Minibinder variants against a Rhodocyclaceae methyltransferase

An arginine stands at one end of an alanine-rich helix in the target, methylated-DNA--[protein]-cysteine S-methyltransferase from a Rhodocyclaceae bacterium, placing a long, charged side chain beside a flat, nonpolar surface.

Target sequence: MRCFTCGCDRRSRMDDERRRLAVRSPLGDLVASLDRDGRIVGLVFAEGNEAAGVDVAAGGVQGLIDDWFASGELPAGVIAWPRASDFQRQVWQAAMAVGRGATCSYRELAEALGRPRAVRAVAAALAANPVLLLVPCHRVLGSDGSLRGYAGGLARKRRLLTIEGALPG

Starting minibinder: PREHYEEIARALRRYASKDPGRAEFMLELLRDAMDDEEVVYDFLEGIAIFAYQIDEELEREVRRAIRELLRAAQ

Folding the sequences together gives this model.
């Protein structure tokens, strides 16, 4: 909330105060970022020793990720996107509707949003996904079935799709 | 508009080591947009938000170039 009297942006400072937790996964360690309410605002694969010196997640976030890998289930309300455009939110929400074991193309996602000419914008929004796995951008492929890109690397994207039964092993 | 896309691409390449997989994907998208002479606000905002996730200075550089690109397209 911007201060009415002085015009300074207190909300911007509060958005930068986040807890970071190291989370284990079958595809390597992740770093989760949580807001003050405990919602996940970031989830990315740790590169190198990025998990070193970060507090280890306990039952809450670790259990949620374990459950997601086991069943694909995600409770409502666990993700927040404090720095997302309206278009990004629409794209990520549409990606969340792509179920475990299913895929769609970037073009199909753009069409589903009523934006058939916005395929590159959809791809950019998916590339900017701050919450890997739970916003399942790995389930969106090129129309020819090519994997294109993934923030965790194409090897992890292939492994995720294989684990989920969307690609043969 | 090609000149401003090149500015964005150069800035992304300087920070690519911080997130090489996403940087490579975004650079591919930028090249395609440049070749097609595409100017789409939602695409440019996506690049800006991605830049913010990488580095505050990168975001400032990218947003400056986006402002020039949008101005030139009017």
């Amino acid at each position: 909330m911007r201060c009415f009297t002085c015009g300074c942006d207190r909300r911007s400072r509060m958005d930068d105060e986040r807890r970071r937790l190291a989370v284990r996964s079958p595809l390597g360690d992740l770093v989760a970022s949580l807001d003050r309410d405990g919602r996940i605002v970031g989830l990315v694969f740790a590169e190198g020793n990025e998990a070193a010196g970060v507090d280890v997640a306990a039952g809450g976030v670790q259990g949620l990720i374990d459950d997601w890998f086991a069943s694909g289930e995600l409770p409502a309300g666990v993700i927040a996107w404090p720095r997302a455009s309206d278009f990004q939110r629409q794209v990520w929400q549409a990606a969340m509707a792509v179920g475990r074991g299913a895929t769609c193309s970037y073009r199909e996602l753009a069409e589903a949003l009523g934006r058939p000419r916005a395929v590159r914008a959809v791809a950019a929004a998916l590339a900017a996904n701050p919450v890997l796995l739970l916003v399942p951008c790995h389930r969106v492929l090129g129309s020819d079935g090519s994997l294109r890109g993934y923030a965790g690397g194409l090897a992890r994207k292939r492994r995720l799709l294989t684990i989920e039964g969307a690609l043969p092993g | 508009p090609r000149e401003h896309y090149e500015e964005i691409a150069r800035a992304l390449r300087r920070y690519a080591s911080k997130d090489p997989g996403r940087a490579e994907f975004m650079l591919e998208l930028l090249r395609d947009a440049m070749d097609d002479e595409e100017v789409v606000y939602d695409f440019l905002e996506g690049i800006a938000i991605f830049a913010y996730q990488i580095d505050e200075e990168l975001e400032r550089e990218v947003r400056r170039a986006i402002r020039e690109l949008l101005r030139a397209a009017q």

That arginine is R120. The binder has 74 residues, so higher numbers always belong to the target, and lower ones to the binder unless marked otherwise. At the start, binder helices 2 and 3 cover target A121, A123, A124 and A127, while D36 and E38 in the connecting loop pair with R120. All structures, and all gains, losses or ties in binding, are computed rather than measured. Each step mutates the parent, the best design so far.

As a variant of the parent, D42→Y with F50→W is predicted to bind much more weakly. In helix 3, Y42 still rests on target F87 but cannot replace the aspartate's salt bridge to R115. W50 finds no steady contact, and the binder shifts.

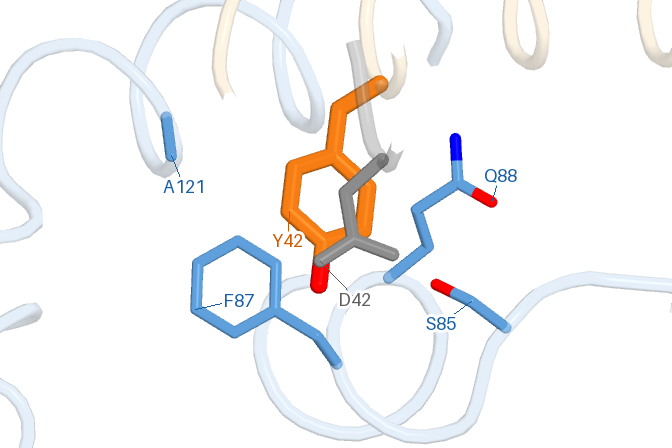
D42→Y near target F87, Q88 and A121, with the parent laid onto the new pose; the old side chain is gray, the new one orange and target residues blue. The close-ups each come from a single predicted structure, whose polar contacts are dashed; only those that persist from model to model count as bonds in the text.

The pair F25→Q and A33→G falls far below the parent in the prediction. In helix 2, Q25 hydrogen-bonds to the target backbone at G149 and A151 but gives up the ring's packing on Y106. G33 makes a backbone hydrogen bond to R120 in a shifted pose. The new polar bonds may be poor compensation for aromatic packing.

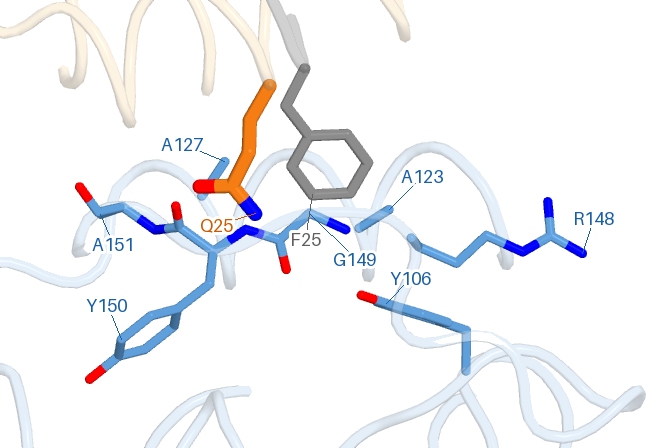
F25→Q among target Y106, A127, G149, Y150 and A151.

The I49→M, F50→I variant looks like a worse binder in the model. Position 49 moves from target Q88 to R83 and A128, and I50 settles against A127 and A128, which F50 only grazes. Despite this added packing, the binder shifts and D36 loses its salt bridge to R120.

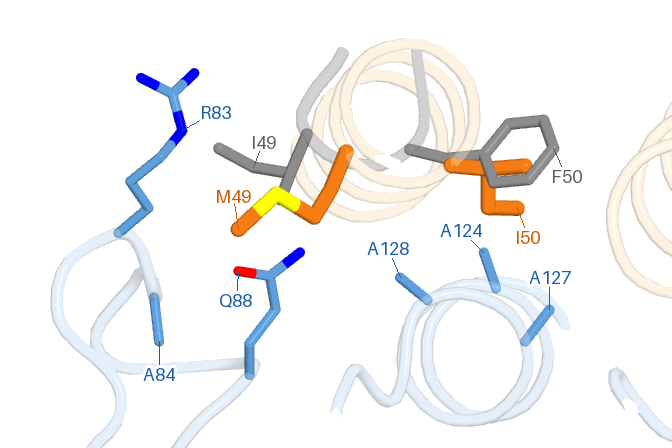
I49→M and F50→I beside target R83, Q88, A127 and A128.

With D32→M and D42→A, predicted binding is much weaker. These mutations remove one acid lying against R120 and another paired with R115. The variant cannot be placed reliably, so lost charge complementarity is only a possible cause.

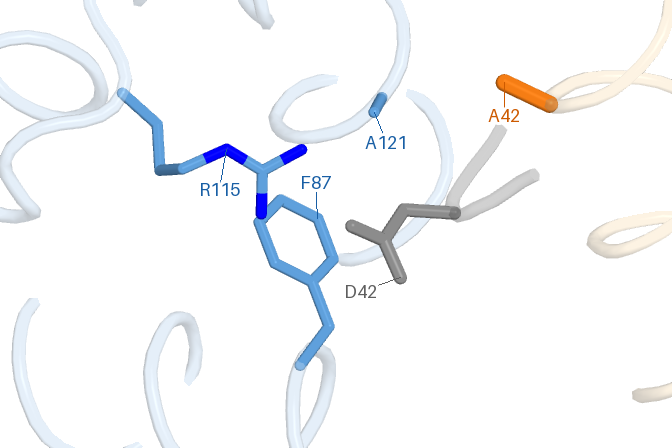
D42→A near target F87, R115 and A121, laid onto the parent's pose.

The next step, E45→S with F50→M, underperforms the parent by a wide computed margin and yields no dependable pose. In the parent, E45 just brushes S85, as F50 does A127 and A128. Such faint contacts do not explain the loss.

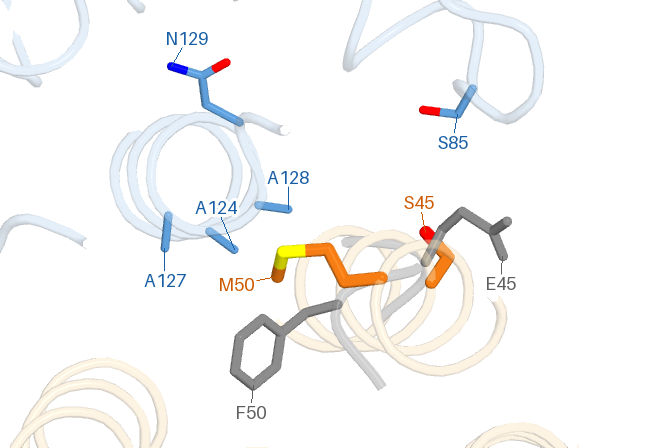
E45→S and F50→M near target S85, A127 and A128, laid onto the parent's pose.

The Y52→E, Q53→M variant looks far worse in the model. E52 forms a salt bridge with R83, while M53 trades a hydrogen bond to the A128 backbone for packing on P130. The binder shifts and D42 parts from R115, so the new charge pair comes with the loss of an existing one.

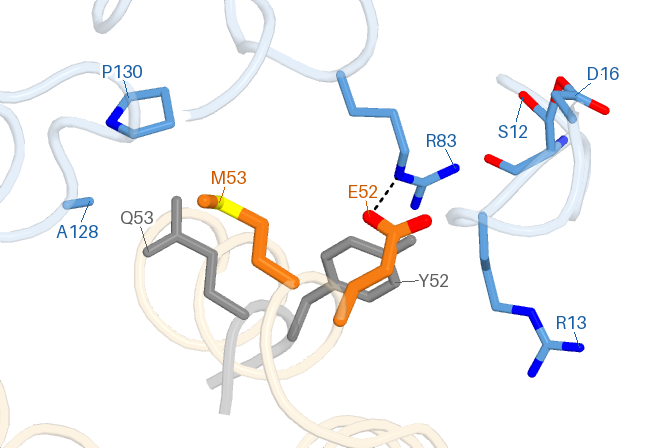
Y52→E and Q53→M with target R83, A128 and P130.

Combining D42→Y with E45→T gives a much weaker predicted binder. Y42 spreads over F87, Q88 and A121, and T45 hydrogen-bonds to Q88. However, position 42 no longer pairs with R115, and the altered pose takes L29 off A123 and A124.

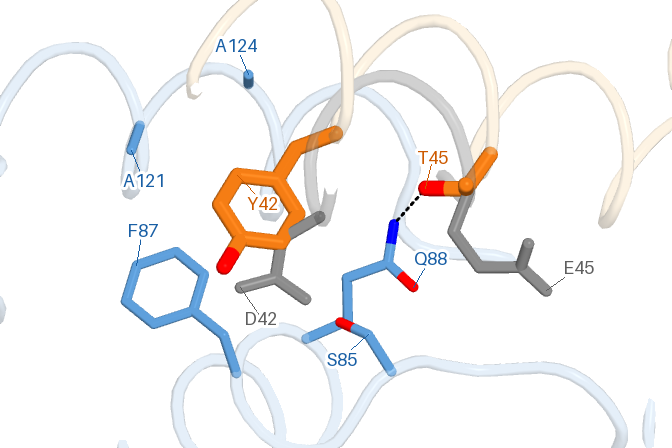
D42→Y and E45→T near target F87, Q88 and A121, with the parent laid onto the new pose.

The pair L29→I and D42→E is computed to trail the parent badly. I29 keeps the contacts with A123 and A124. E42 keeps the charge, yet hydrogen-bonds to S85 instead of pairing with R115 as the binder shifts. Side-chain length may therefore matter at position 42.

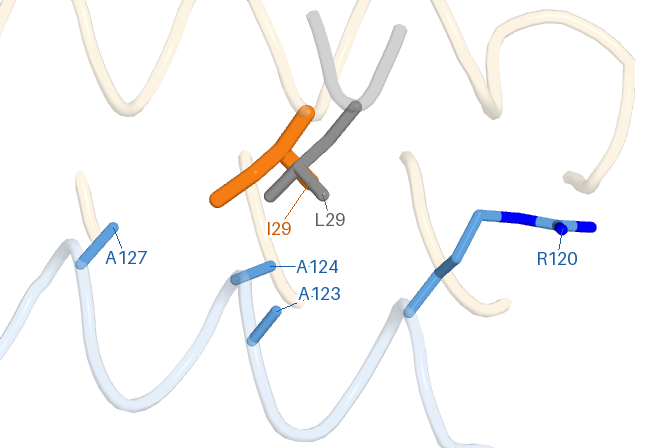
L29→I against target R120, A123, A124 and A127.

The Q53→E, A65→L variant looks like a worse binder in the prediction. Glutamate lacks the amide that donates a hydrogen bond to the A128 backbone, and it only skims P130. That is a plausible cost, although L65 in helix 4, with no steady target contact, could act indirectly.

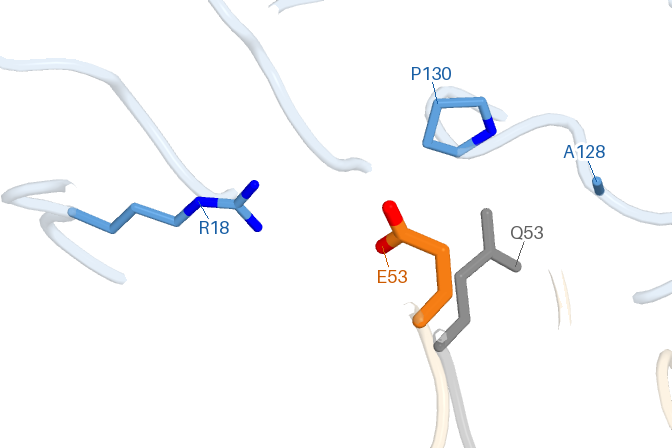
Q53→E near target A128 and P130.

With M26→K and A33→E, the binder is expected to be much weaker, and its placement is uncertain. A33 lies at the edge of R120, while M26 covers A124 and A127. A lysine charge probably suits those methyl groups poorly.

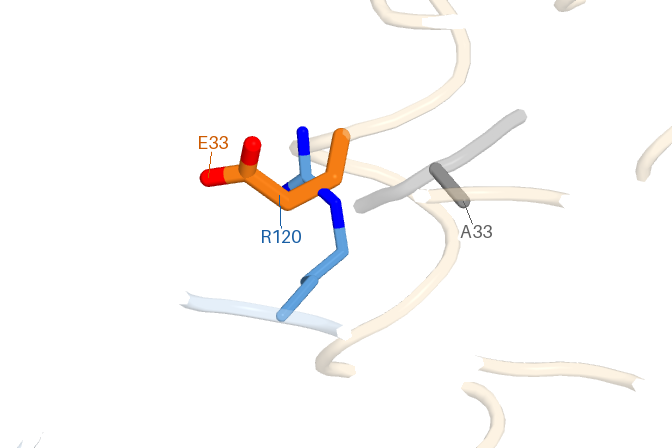
A33→E beside target R120, laid onto the parent's pose.

Together, F50→A and A65→L greatly underperform the parent in the model. A50 hardly reaches R83, and L65 has no lasting target contact. Elsewhere E38 and F43 come away from R120, but the mutated residues' own contacts leave the size of the drop unexplained.

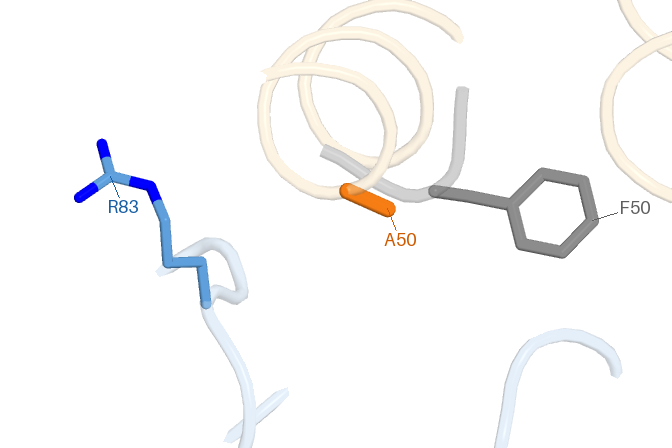
F50→A near target R83, with the parent laid onto the new pose.

The R22→Y, D42→I variant looks far worse computationally and has no trustworthy pose. In the parent, R22 hydrogen-bonds to the A127 backbone and leans on A151, while D42 pairs with R115. The mutations may remove a polar anchor from each contacting helix.

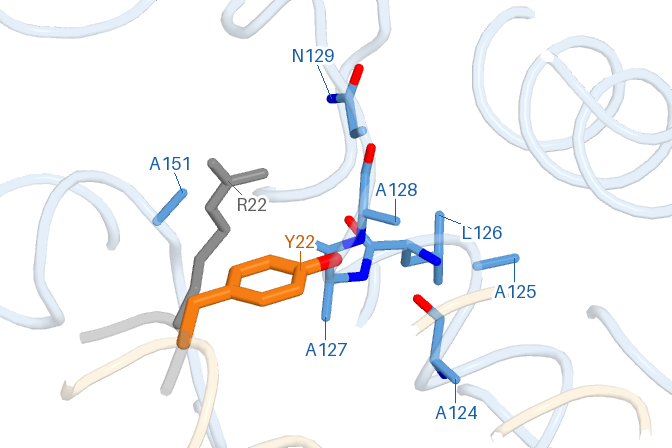
R22→Y near target A127, N129 and A151, laid onto the parent's pose.

D36→W with F43→I makes a much weaker predicted binder, again without a reliable placement. Tryptophan cannot reproduce the loop's salt bridge to R120, and branched isoleucine may fit poorly where F43 lies across R120, A121 and A124. Either could be responsible.

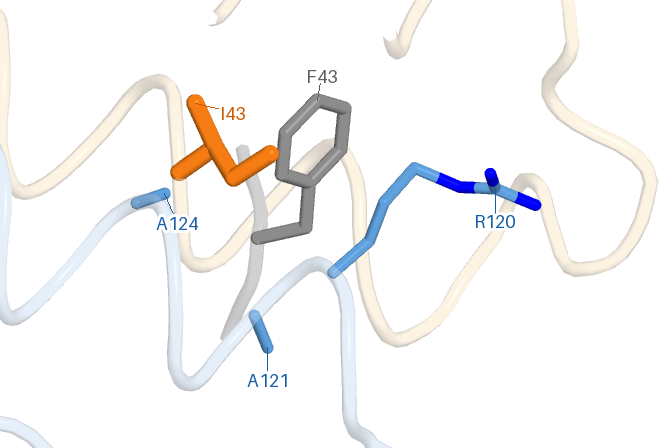
F43→I near target R120, A121 and A124, laid onto the parent's pose.

The pair R22→E and Y52→E ranks far below the parent in the model, with no settled pose. Y52 normally rests on R83. At position 22, an acid cannot donate arginine's hydrogen bond to the target backbone, which may contribute to the loss.

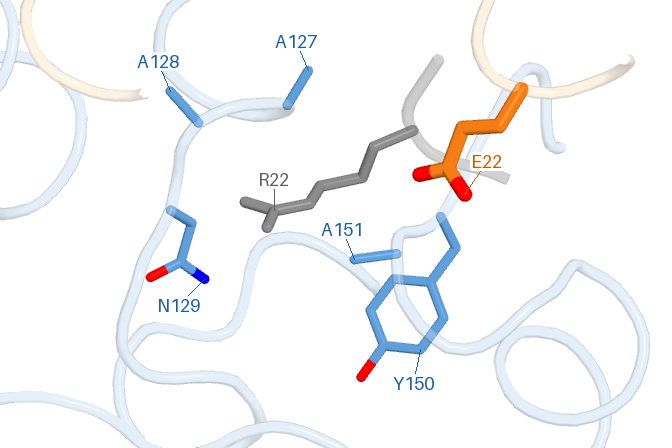
R22→E near target A127, N129 and A151, laid onto the parent's pose.

The V40→D, I49→M variant looks like a far better binder in the prediction. Where I49 meets only Q88, the longer, flexible M49 also reaches R83, W92 and A128. D40 in the loop just grazes A121, though its charge may suit this arginine-rich site. E38 loses its salt bridge to R120, which suggests that pair is dispensable. Since I49→M fares worse alongside F50→I, methionine alone cannot take the credit. Both mutations carry forward into the new parent.

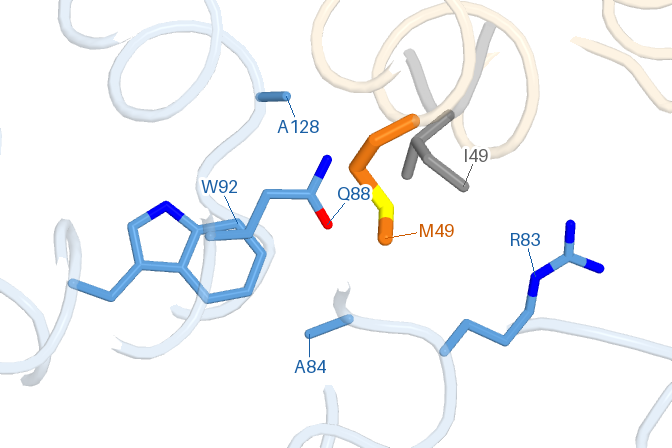
I49→M among target R83, A84, Q88, W92 and A128.

As a variant of this parent, A33→E with Q53→N is predicted to bind about equally well. E33 turns a packing contact with R120 into a salt bridge. The shorter amide of N53 preserves both the hydrogen bond to A128 and the contact with P130. Binder D19 approaches the like charge of target E47, perhaps offsetting any gain. The parent is retained.

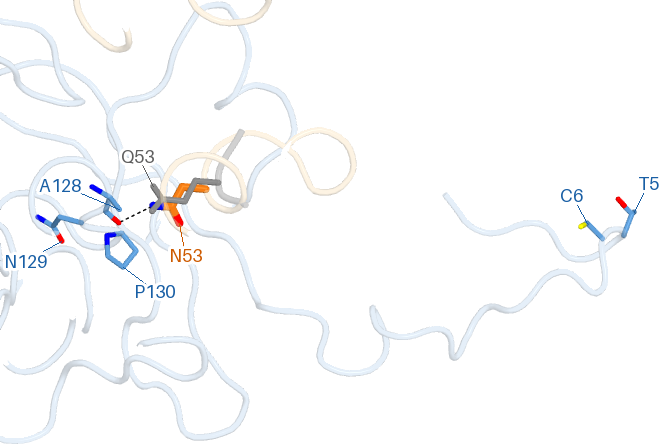
Q53→N beside target A128, N129 and P130.

The step pairing L29→E with G46→L falls far short of the parent in computed binding. E29 forms salt bridges to R120 and R148 but leaves A124. L46 adds bulk against F87, Q88, A121, A124 and A125, and the binder shifts, taking D42 off F87. Glycine may be what lets helix 3 sit close.

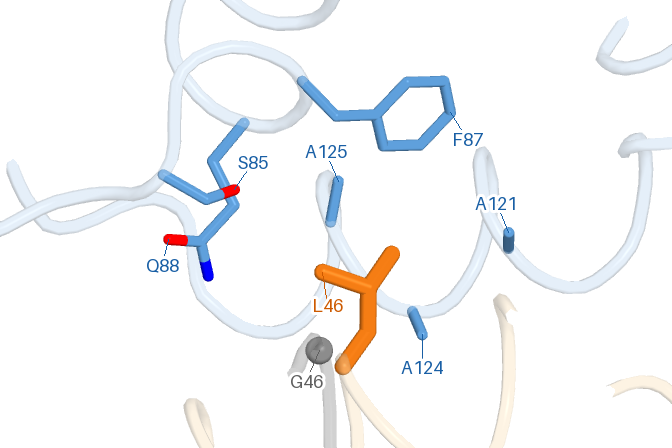
G46→L among target F87, Q88, A121, A124 and A125.

The F43→M, F50→A variant looks like a better binder in the model. M43 keeps R120 and A121 while releasing A124, and A50 sits against A127 and A128, where the ring only brushes A128. R22 gains a backbone-to-backbone hydrogen bond with A151, and F25 reaches Y150. Slimmer side chains may seat the helices better, but F50→A fares badly with A65→L in the earlier parent, so any benefit seems to depend on context. Both mutations are kept.

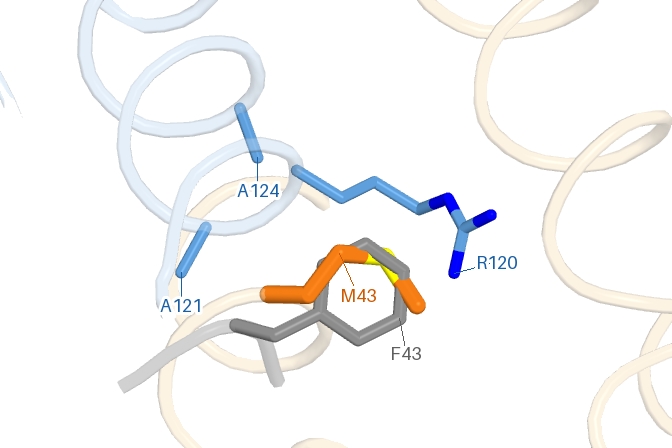
F43→M against target R120, A121 and A124.

The best design overall carries V40→D, F43→M, I49→M and F50→A. It is predicted to bind far better than the start, with a confidently modelled interface.

Final sequence: PREHYEEIARALRRYASKDPGRAEFMLELLRDAMDDEEVDYDMLEGIAMAAYQIDEELEREVRRAIRELLRAAQ

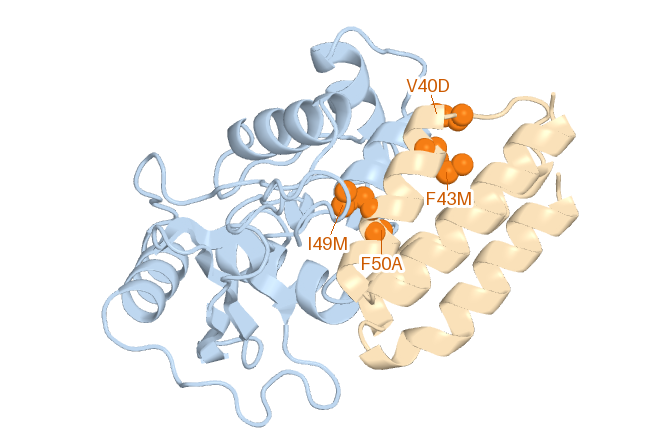
The final complex, with the target pale blue, the binder pale orange and side chains that differ from the start as orange spheres.

The predictions favor nonpolar cover for the target's alanine-rich helix, bordered by well-placed polar groups, although paired mutations make each preference an inference. On binder helix 2, that means arginine at 22 for the backbone of A127 and N129, an aromatic ring at 25 against Y106 and Y150, and leucine at 29 over A123 and A124. Aspartates at 36 and 42 meet R120 and R115, with another favored at 40 in company with M49. On helix 3, the preferred combination has flexible methionines at 43 and 49, small residues at 46 and 50, tyrosine at 52 against R83, and an amide at 53 for the A128 backbone.

The predictions argue against replacing D42, even with glutamate, against giving up R22 or F25, and against charge at 26 or 29 or bulk at 46. New salt bridges or extra packing are not favored when they come with a shift that pulls the binder off its existing contacts.